Biochemist: The target is a bacterial PIN domain-containing protein, or possibly one domain of it, and the binder is a 90-residue minibinder.

Target: MRFLIDTHTFLWFVNDSSQLSDTARFILESEVDLWISSASLWEIAIKVSVKKLTLPQPFDLFITNQLELNEIETLYPSILHLNSLSELTFHHRDPFDRLIIAQAIVENVPIISTDSWFDTYAIQRIW

Starting binder: SREKIEEEVTHSIAFILLIADYLAMYGIEDKEAYEEAYEMVGDLMKEFVKGNLKKAVEILKGVVDYAEENELDNVLGLLKDLLEKLEEVA

Predicted complex (target, then binder):
Amino acid sequence: MRFLIDTHTFLWFVNDSSQLSDTARFILESEVDLWISSASLWEIAIKVSVKKLTLPQPFDLFITNQLELNEIETLYPSILHLNSLSELTFHHRDPFDRLIIAQAIVENVPIISTDSWFDTYAIQRIW
Amino acid sequence: SREKIEEEVTHSIAFILLIADYLAMYGIEDKEAYEEAYEMVGDLMKEFVKGNLKKAVEILKGVVDYAEENELDNVLGLLKDLLEKLEEVA
Repeated sequence: MRFLIDTHTFLWFVNDSSQLSDTARFILESEVDLWISSASLWEIAIKVSVKKLTLPQPFDLFITNQLELNEIETLYPSILHLNSLSELTFHHRDPFDRLIIAQAIVENVPIISTDSWFDTYAIQRIW
Repeated sequence: SREKIEEEVTHSIAFILLIADYLAMYGIEDKEAYEEAYEMVGDLMKEFVKGNLKKAVEILKGVVDYAEENELDNVLGLLKDLLEKLEEVA
């Protein structure tokens, strides 16, 4: 089974945060195939650069280590993902989340996210 | 290869859209100018996904001119790099 995780889920997972739901933690710790969108990586980089987020290591080392350690694969945008984004109904305003939603629709994979605004789209949200 | 360049163009368009929208939405930079840049790159994206590459180049040249005139330094370099790549496959 393959799951897409959003930015908060990734950060909470790698920091072993109590903010993860029991369901999310169970899935993330199981033998599943995990994707993180490049949109989440771009969001982290931008937030670090504007000092809204602090990482325990430099960005490149932190991301490389955490993706390898947790066997998380990066999902890059395709033309189909951009087409889905261009047609996406404007329920959710956050630009990073909008690309993540578009990718989940195209790839037909559930997303692990606490954000209930994702439920307004034709995707399966798990939390 | 052409496939690799097309892939890089796709990634660049997505990245520029996200940065421009983020800067506009959270008021970090010149909000109105970045909102307009976001709209123009959105029009570029629509033509690109339809395969209308020559029209996409035309729109992108306009976006570069707009970004230069409004000093949108956070996206200008990315837009110029995107133009070089898009012209190569158009």

Where do they meet?

Structural biologist: On a largely hydrophobic surface of helices and loops. The binder's first helix lies across target Trp42, Ile46, Pro77, Pro95 and Phe96, and its second covers target Ile79 and Leu82. All structures and outcomes here are computed predictions, untested by experiment.

Biochemist: Call the best design so far the parent sequence. Would D21N with F48S make a stronger or weaker candidate?

Structural biologist: Weaker, the prediction suggests. Binder Asp21 in the first helix rests on target Pro95, and binder Phe48 in the second on target Ile79. The mutant cannot be placed reliably. Losing the hydrophobic ring may matter, but the two mutations aren't separated.

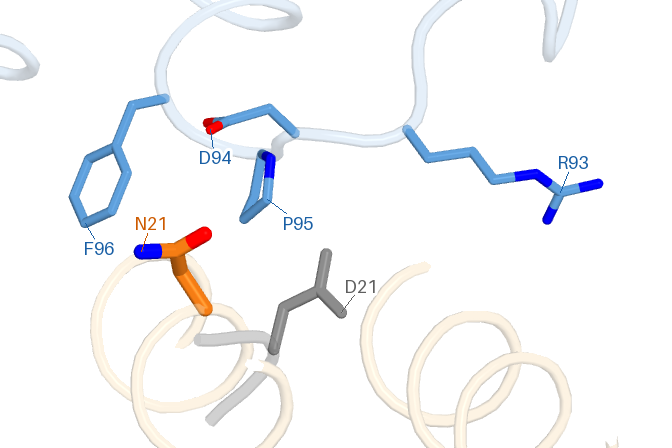
D21N near target Arg93, Asp94, Pro95 and Phe96, with the old side chain gray, the new one orange and target residues blue. Only one of the repeated predictions is pictured each time, with dashes for its possible hydrogen bonds; the text counts only contacts that most of the models share.

Biochemist: With I19L, would the binder hold on more firmly?

Structural biologist: Yes, far more firmly, as modelled. Binder Ile19 in the first helix only grazes target Ile46, whereas leucine settles against it. Moving the branch away from the backbone probably improves the fit. This becomes the parent sequence.

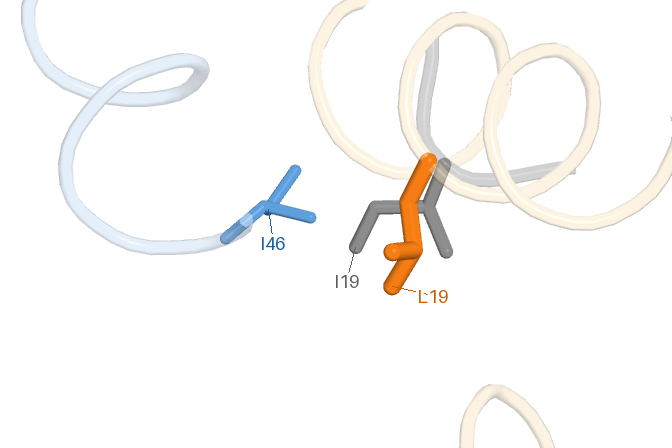
I19L beside target Ile46.

Biochemist: Does M45T with F48L leave the target more firmly bound?

Structural biologist: No, the predicted hold is much looser. Binder Met45 in the second helix contacts target Leu82 and Ser86; threonine trades Ser86 for Asn83. Binder Leu48 still meets target Ile79. Binder Ile13 and Ala14 gain contact with target Leu82, but binder Val49 loses it, and binder Leu19 leaves target Ile46. The smaller side chains may shift how the helices sit.

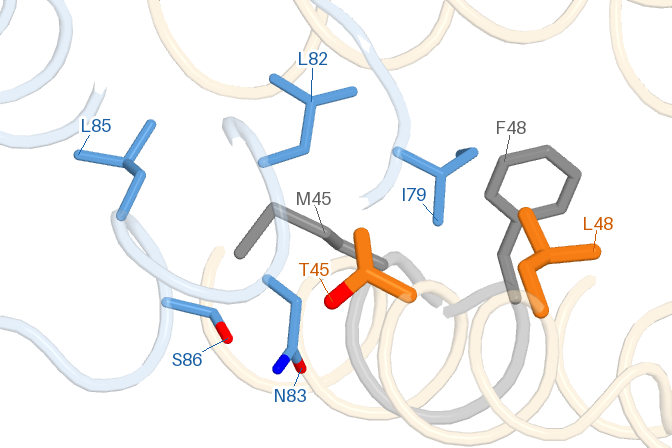
M45T and F48L with target Ile79, Leu82, Asn83, Leu85 and Ser86.

Biochemist: What would you anticipate from T10F?

Structural biologist: A steep decline in predicted binding. Binder Thr10 in the first helix tucks against target Ser78, Ile79 and Leu82. The mutant has no dependable placement, perhaps because a phenyl ring is too bulky there.

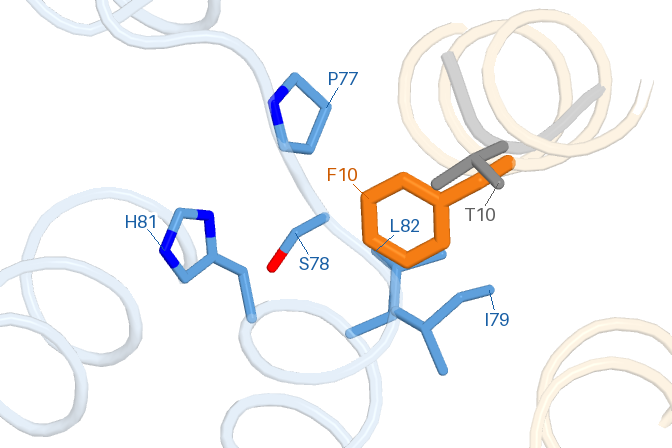
T10F laid onto the parent sequence's pose, with target Pro77, Ser78, Ile79, His81 and Leu82.

Biochemist: What is the net effect of L19E?

Structural biologist: A large net loss in computed binding. Binder Leu19 lies against target Ile46, and with glutamate the complex becomes uncertain. Burying a charge against that hydrocarbon would probably be costly.

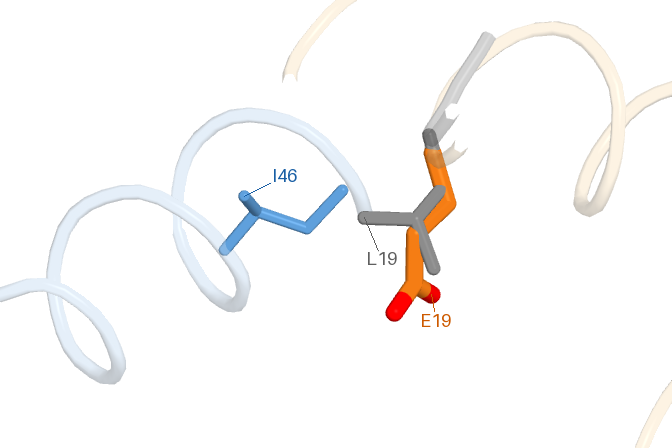
L19E beside target Ile46.

Biochemist: Quick check on M45A: gain, loss or wash?

Structural biologist: A predicted loss. Methionine reaches target Leu82 and Ser86, while alanine, apparently too short, makes no lasting contact. Binder Val49 also loses target Leu82. A new salt bridge between binder Asp21 and target Arg98 doesn't seem to compensate.

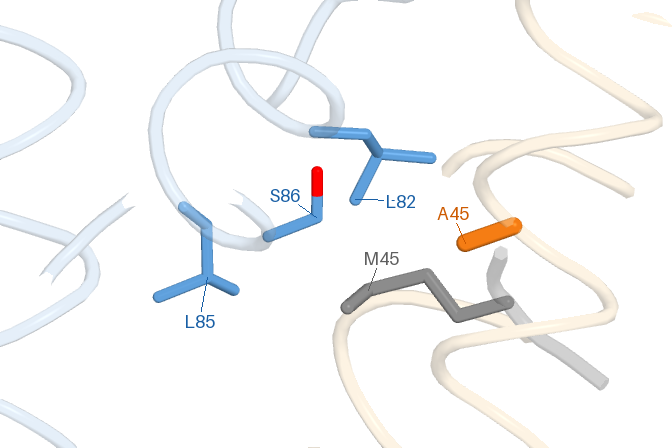
M45A with target Leu82, Leu85 and Ser86.

Biochemist: Is F15W with L18S a stronger or weaker candidate?

Structural biologist: Much weaker, by prediction. In the first helix, binder Phe15 contacts target Trp42 and Ile46, while binder Leu18 nestles among target Ala39, Trp42, Pro95, Phe96 and Leu99. No clear binding arrangement emerges for the mutant. Serine may leave that hydrophobic patch unfilled, tryptophan may crowd it, or both.

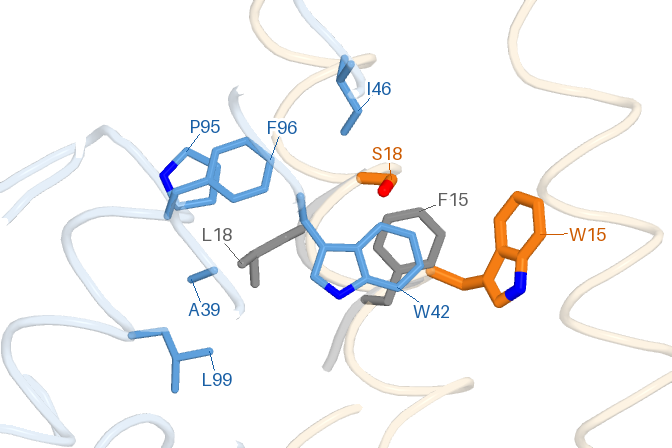
L18S and F15W with target Ala39, Trp42, Ile46, Pro95, Phe96 and Leu99.

Biochemist: Would I13V with F48V give a firmer hold?

Structural biologist: No, a far weaker one is expected. Binder Ile13 in the first helix just brushes target Leu82, and binder Phe48 covers target Ile79. The mutant's position is unresolved. Both valines remove hydrophobic surface, so either could be responsible.

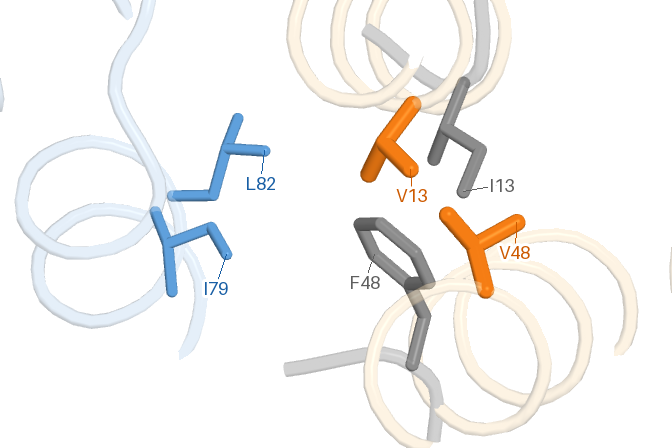
I13V and F48V with target Ile79 and Leu82.

Biochemist: I'm curious whether Y22H binds more firmly than the parent sequence.

Structural biologist: No, far less firmly in the prediction. Binder Tyr22 in the first helix spans target Ile46, Lys47 and Phe96. Histidine yields no trustworthy placement; its smaller, more polar ring probably covers that surface poorly.

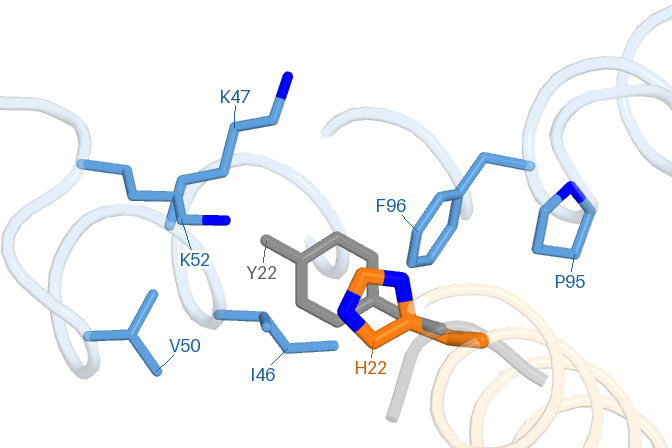
Y22H with target Ile46, Lys47, Val50, Lys52, Pro95 and Phe96.

Biochemist: What outcome would you expect for L19G?

Structural biologist: A sharp decline in modelled binding. Glycine removes the side chain that meets target Ile46, and the binder's position becomes doubtful. Its flexibility may also destabilize the helix.

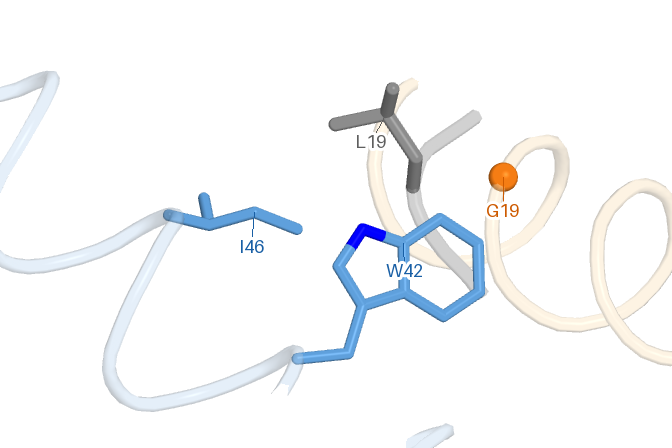
L19G with target Trp42 and Ile46.

Biochemist: And the net effect of M45V?

Structural biologist: A predicted net loss. Valine keeps target Leu82 but misses Ser86. Binder Ile13 gains target Leu82 and binder Asp21 pairs with target Arg98, yet binder Leu19 and Val49 lose target Ile46 and Leu82, respectively. As with alanine, methionine's reach seems hard to replace.

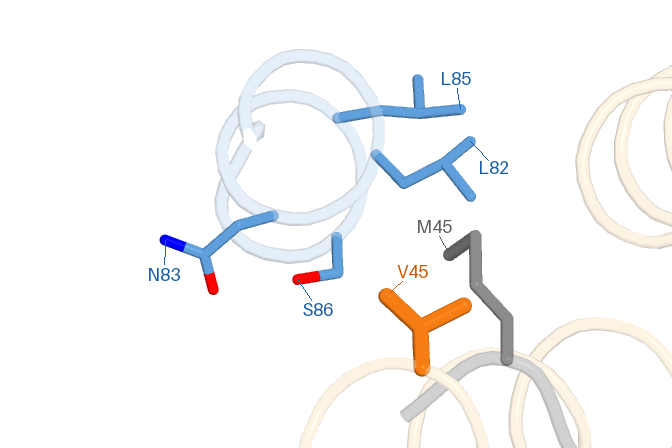
M45V with target Leu82, Asn83, Leu85 and Ser86.

Biochemist: D21E with F48Y: gain, loss or wash?

Structural biologist: A large predicted gain. Binder Glu21 keeps the contact with target Pro95 and adds a salt bridge to target Arg98, plausibly through its extra length. Binder Tyr48 keeps a ring on target Ile79, while binder Leu18 loses target Ala39. Neither mutation can take the credit alone, and both enter the parent sequence.

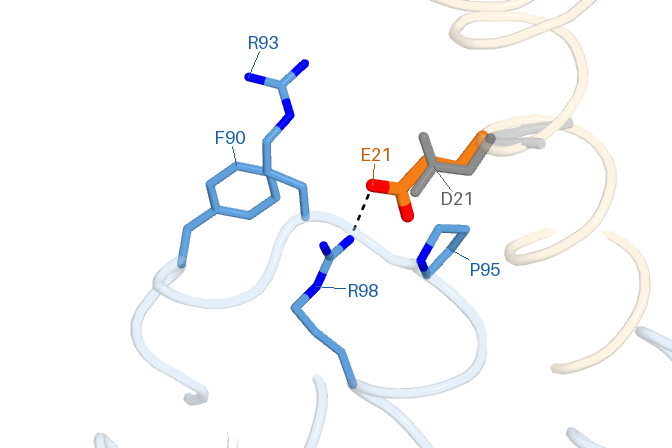
D21E with target Phe90, Arg93, Pro95 and Arg98.

Biochemist: Would H11V with M25P be stronger or weaker?

Structural biologist: Far weaker, as computed. Binder His11 rests on target Tyr76 and Pro77, and binder Met25 on target Arg93. The mutant finds no convincing fit. Proline may disrupt the first helix, and valine may cover less of the target's loop.

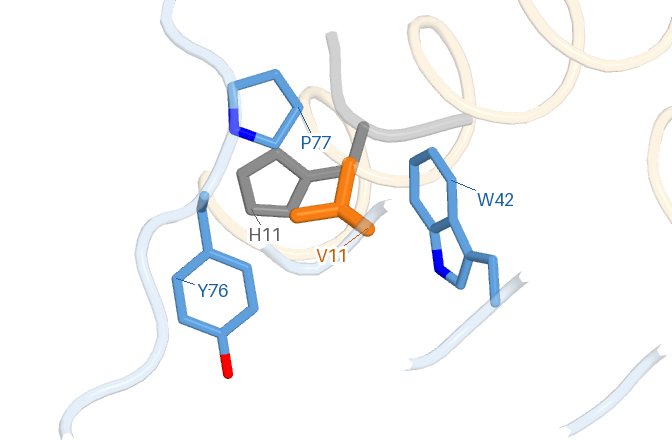
H11V with target Trp42, Tyr76 and Pro77.

Biochemist: With L19R and Y48S, would the grip be firmer?

Structural biologist: No, it is predicted to be much looser. Binder Leu19 and Tyr48 cover target Ile46 and Ile79, respectively, and without them the complex is ill defined. Presumably neither charged arginine nor small, polar serine suits an isoleucine partner.

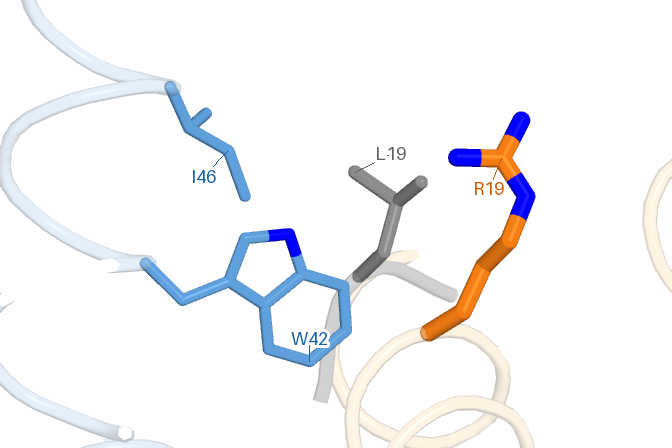
L19R with target Trp42 and Ile46.

Biochemist: Does Y26E with Y38A leave the target bound more firmly?

Structural biologist: Yes, more firmly, as modelled. Binder Tyr26 in the first helix hardly reaches target Lys52, whereas glutamate forms a salt bridge with it. Binder Tyr38 in the second skims target Arg98, and alanine makes no consistent contact. The charge pair is a plausible cause, though it isn't tested alone. Both mutations join the parent sequence.

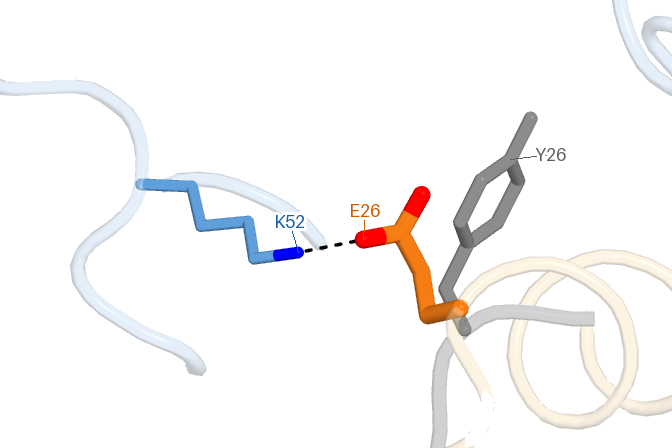
Y26E beside target Lys52.

Biochemist: What would you anticipate from T10D with M45R?

Structural biologist: A large decline in expected binding. Binder Thr10 meets target Ser78, Ile79 and Leu82, and binder Met45 now meets target Leu82, Leu85 and Ser86. The mutant cannot be positioned with confidence, perhaps because both mutations bring charge to the hydrophobic patch around target Leu82.

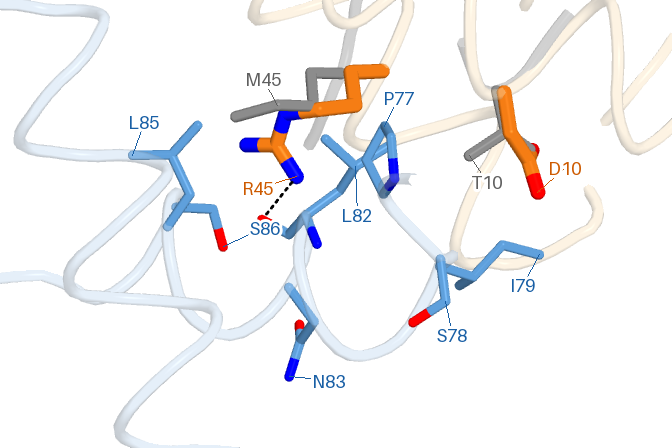
T10D and M45R with target Pro77, Ser78, Ile79, Leu82, Asn83, Leu85 and Ser86.

Biochemist: Which design is best overall?

Structural biologist: The one carrying I19L, D21E, Y26E, Y38A and F48Y. It is predicted to bind far better than the start, with a confidently modelled interface.

Final binder: SREKIEEEVTHSIAFILLLAEYLAMEGIEDKEAYEEAAEMVGDLMKEYVKGNLKKAVEILKGVVDYAEENELDNVLGLLKDLLEKLEEVA

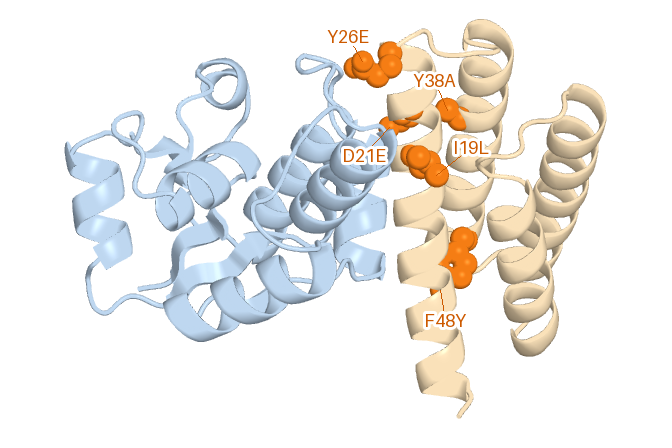
The final complex, with the target pale blue, the binder pale orange and side chains that differ from the start as orange spheres.

Biochemist: So what does this target want from a binder?

Structural biologist: The predictions favor a closely fitted hydrophobic face. On the binder's first helix, Phe15, Leu18, Leu19 and Tyr22 cover the patch around target Trp42, Ile46 and Phe96. A compact Thr10, a long Met45, an aromatic ring at 48 and Val49 on the binder surround target Ile79 and Leu82.

At the edge, they favor designs with glutamate at binder positions 21 and 26, near target Arg98 and Lys52. Each arrives with another mutation, however, and only the Lys52 salt bridge appears in the final complex.

They disfavor charge or glycine at binder position 19, bulk at 10, histidine at 22 and shorter side chains at 45. Less certainly, since the evidence comes from double mutants, they argue against shrinking 18 or 48, putting proline at 25, or adding charge at 10 and 45.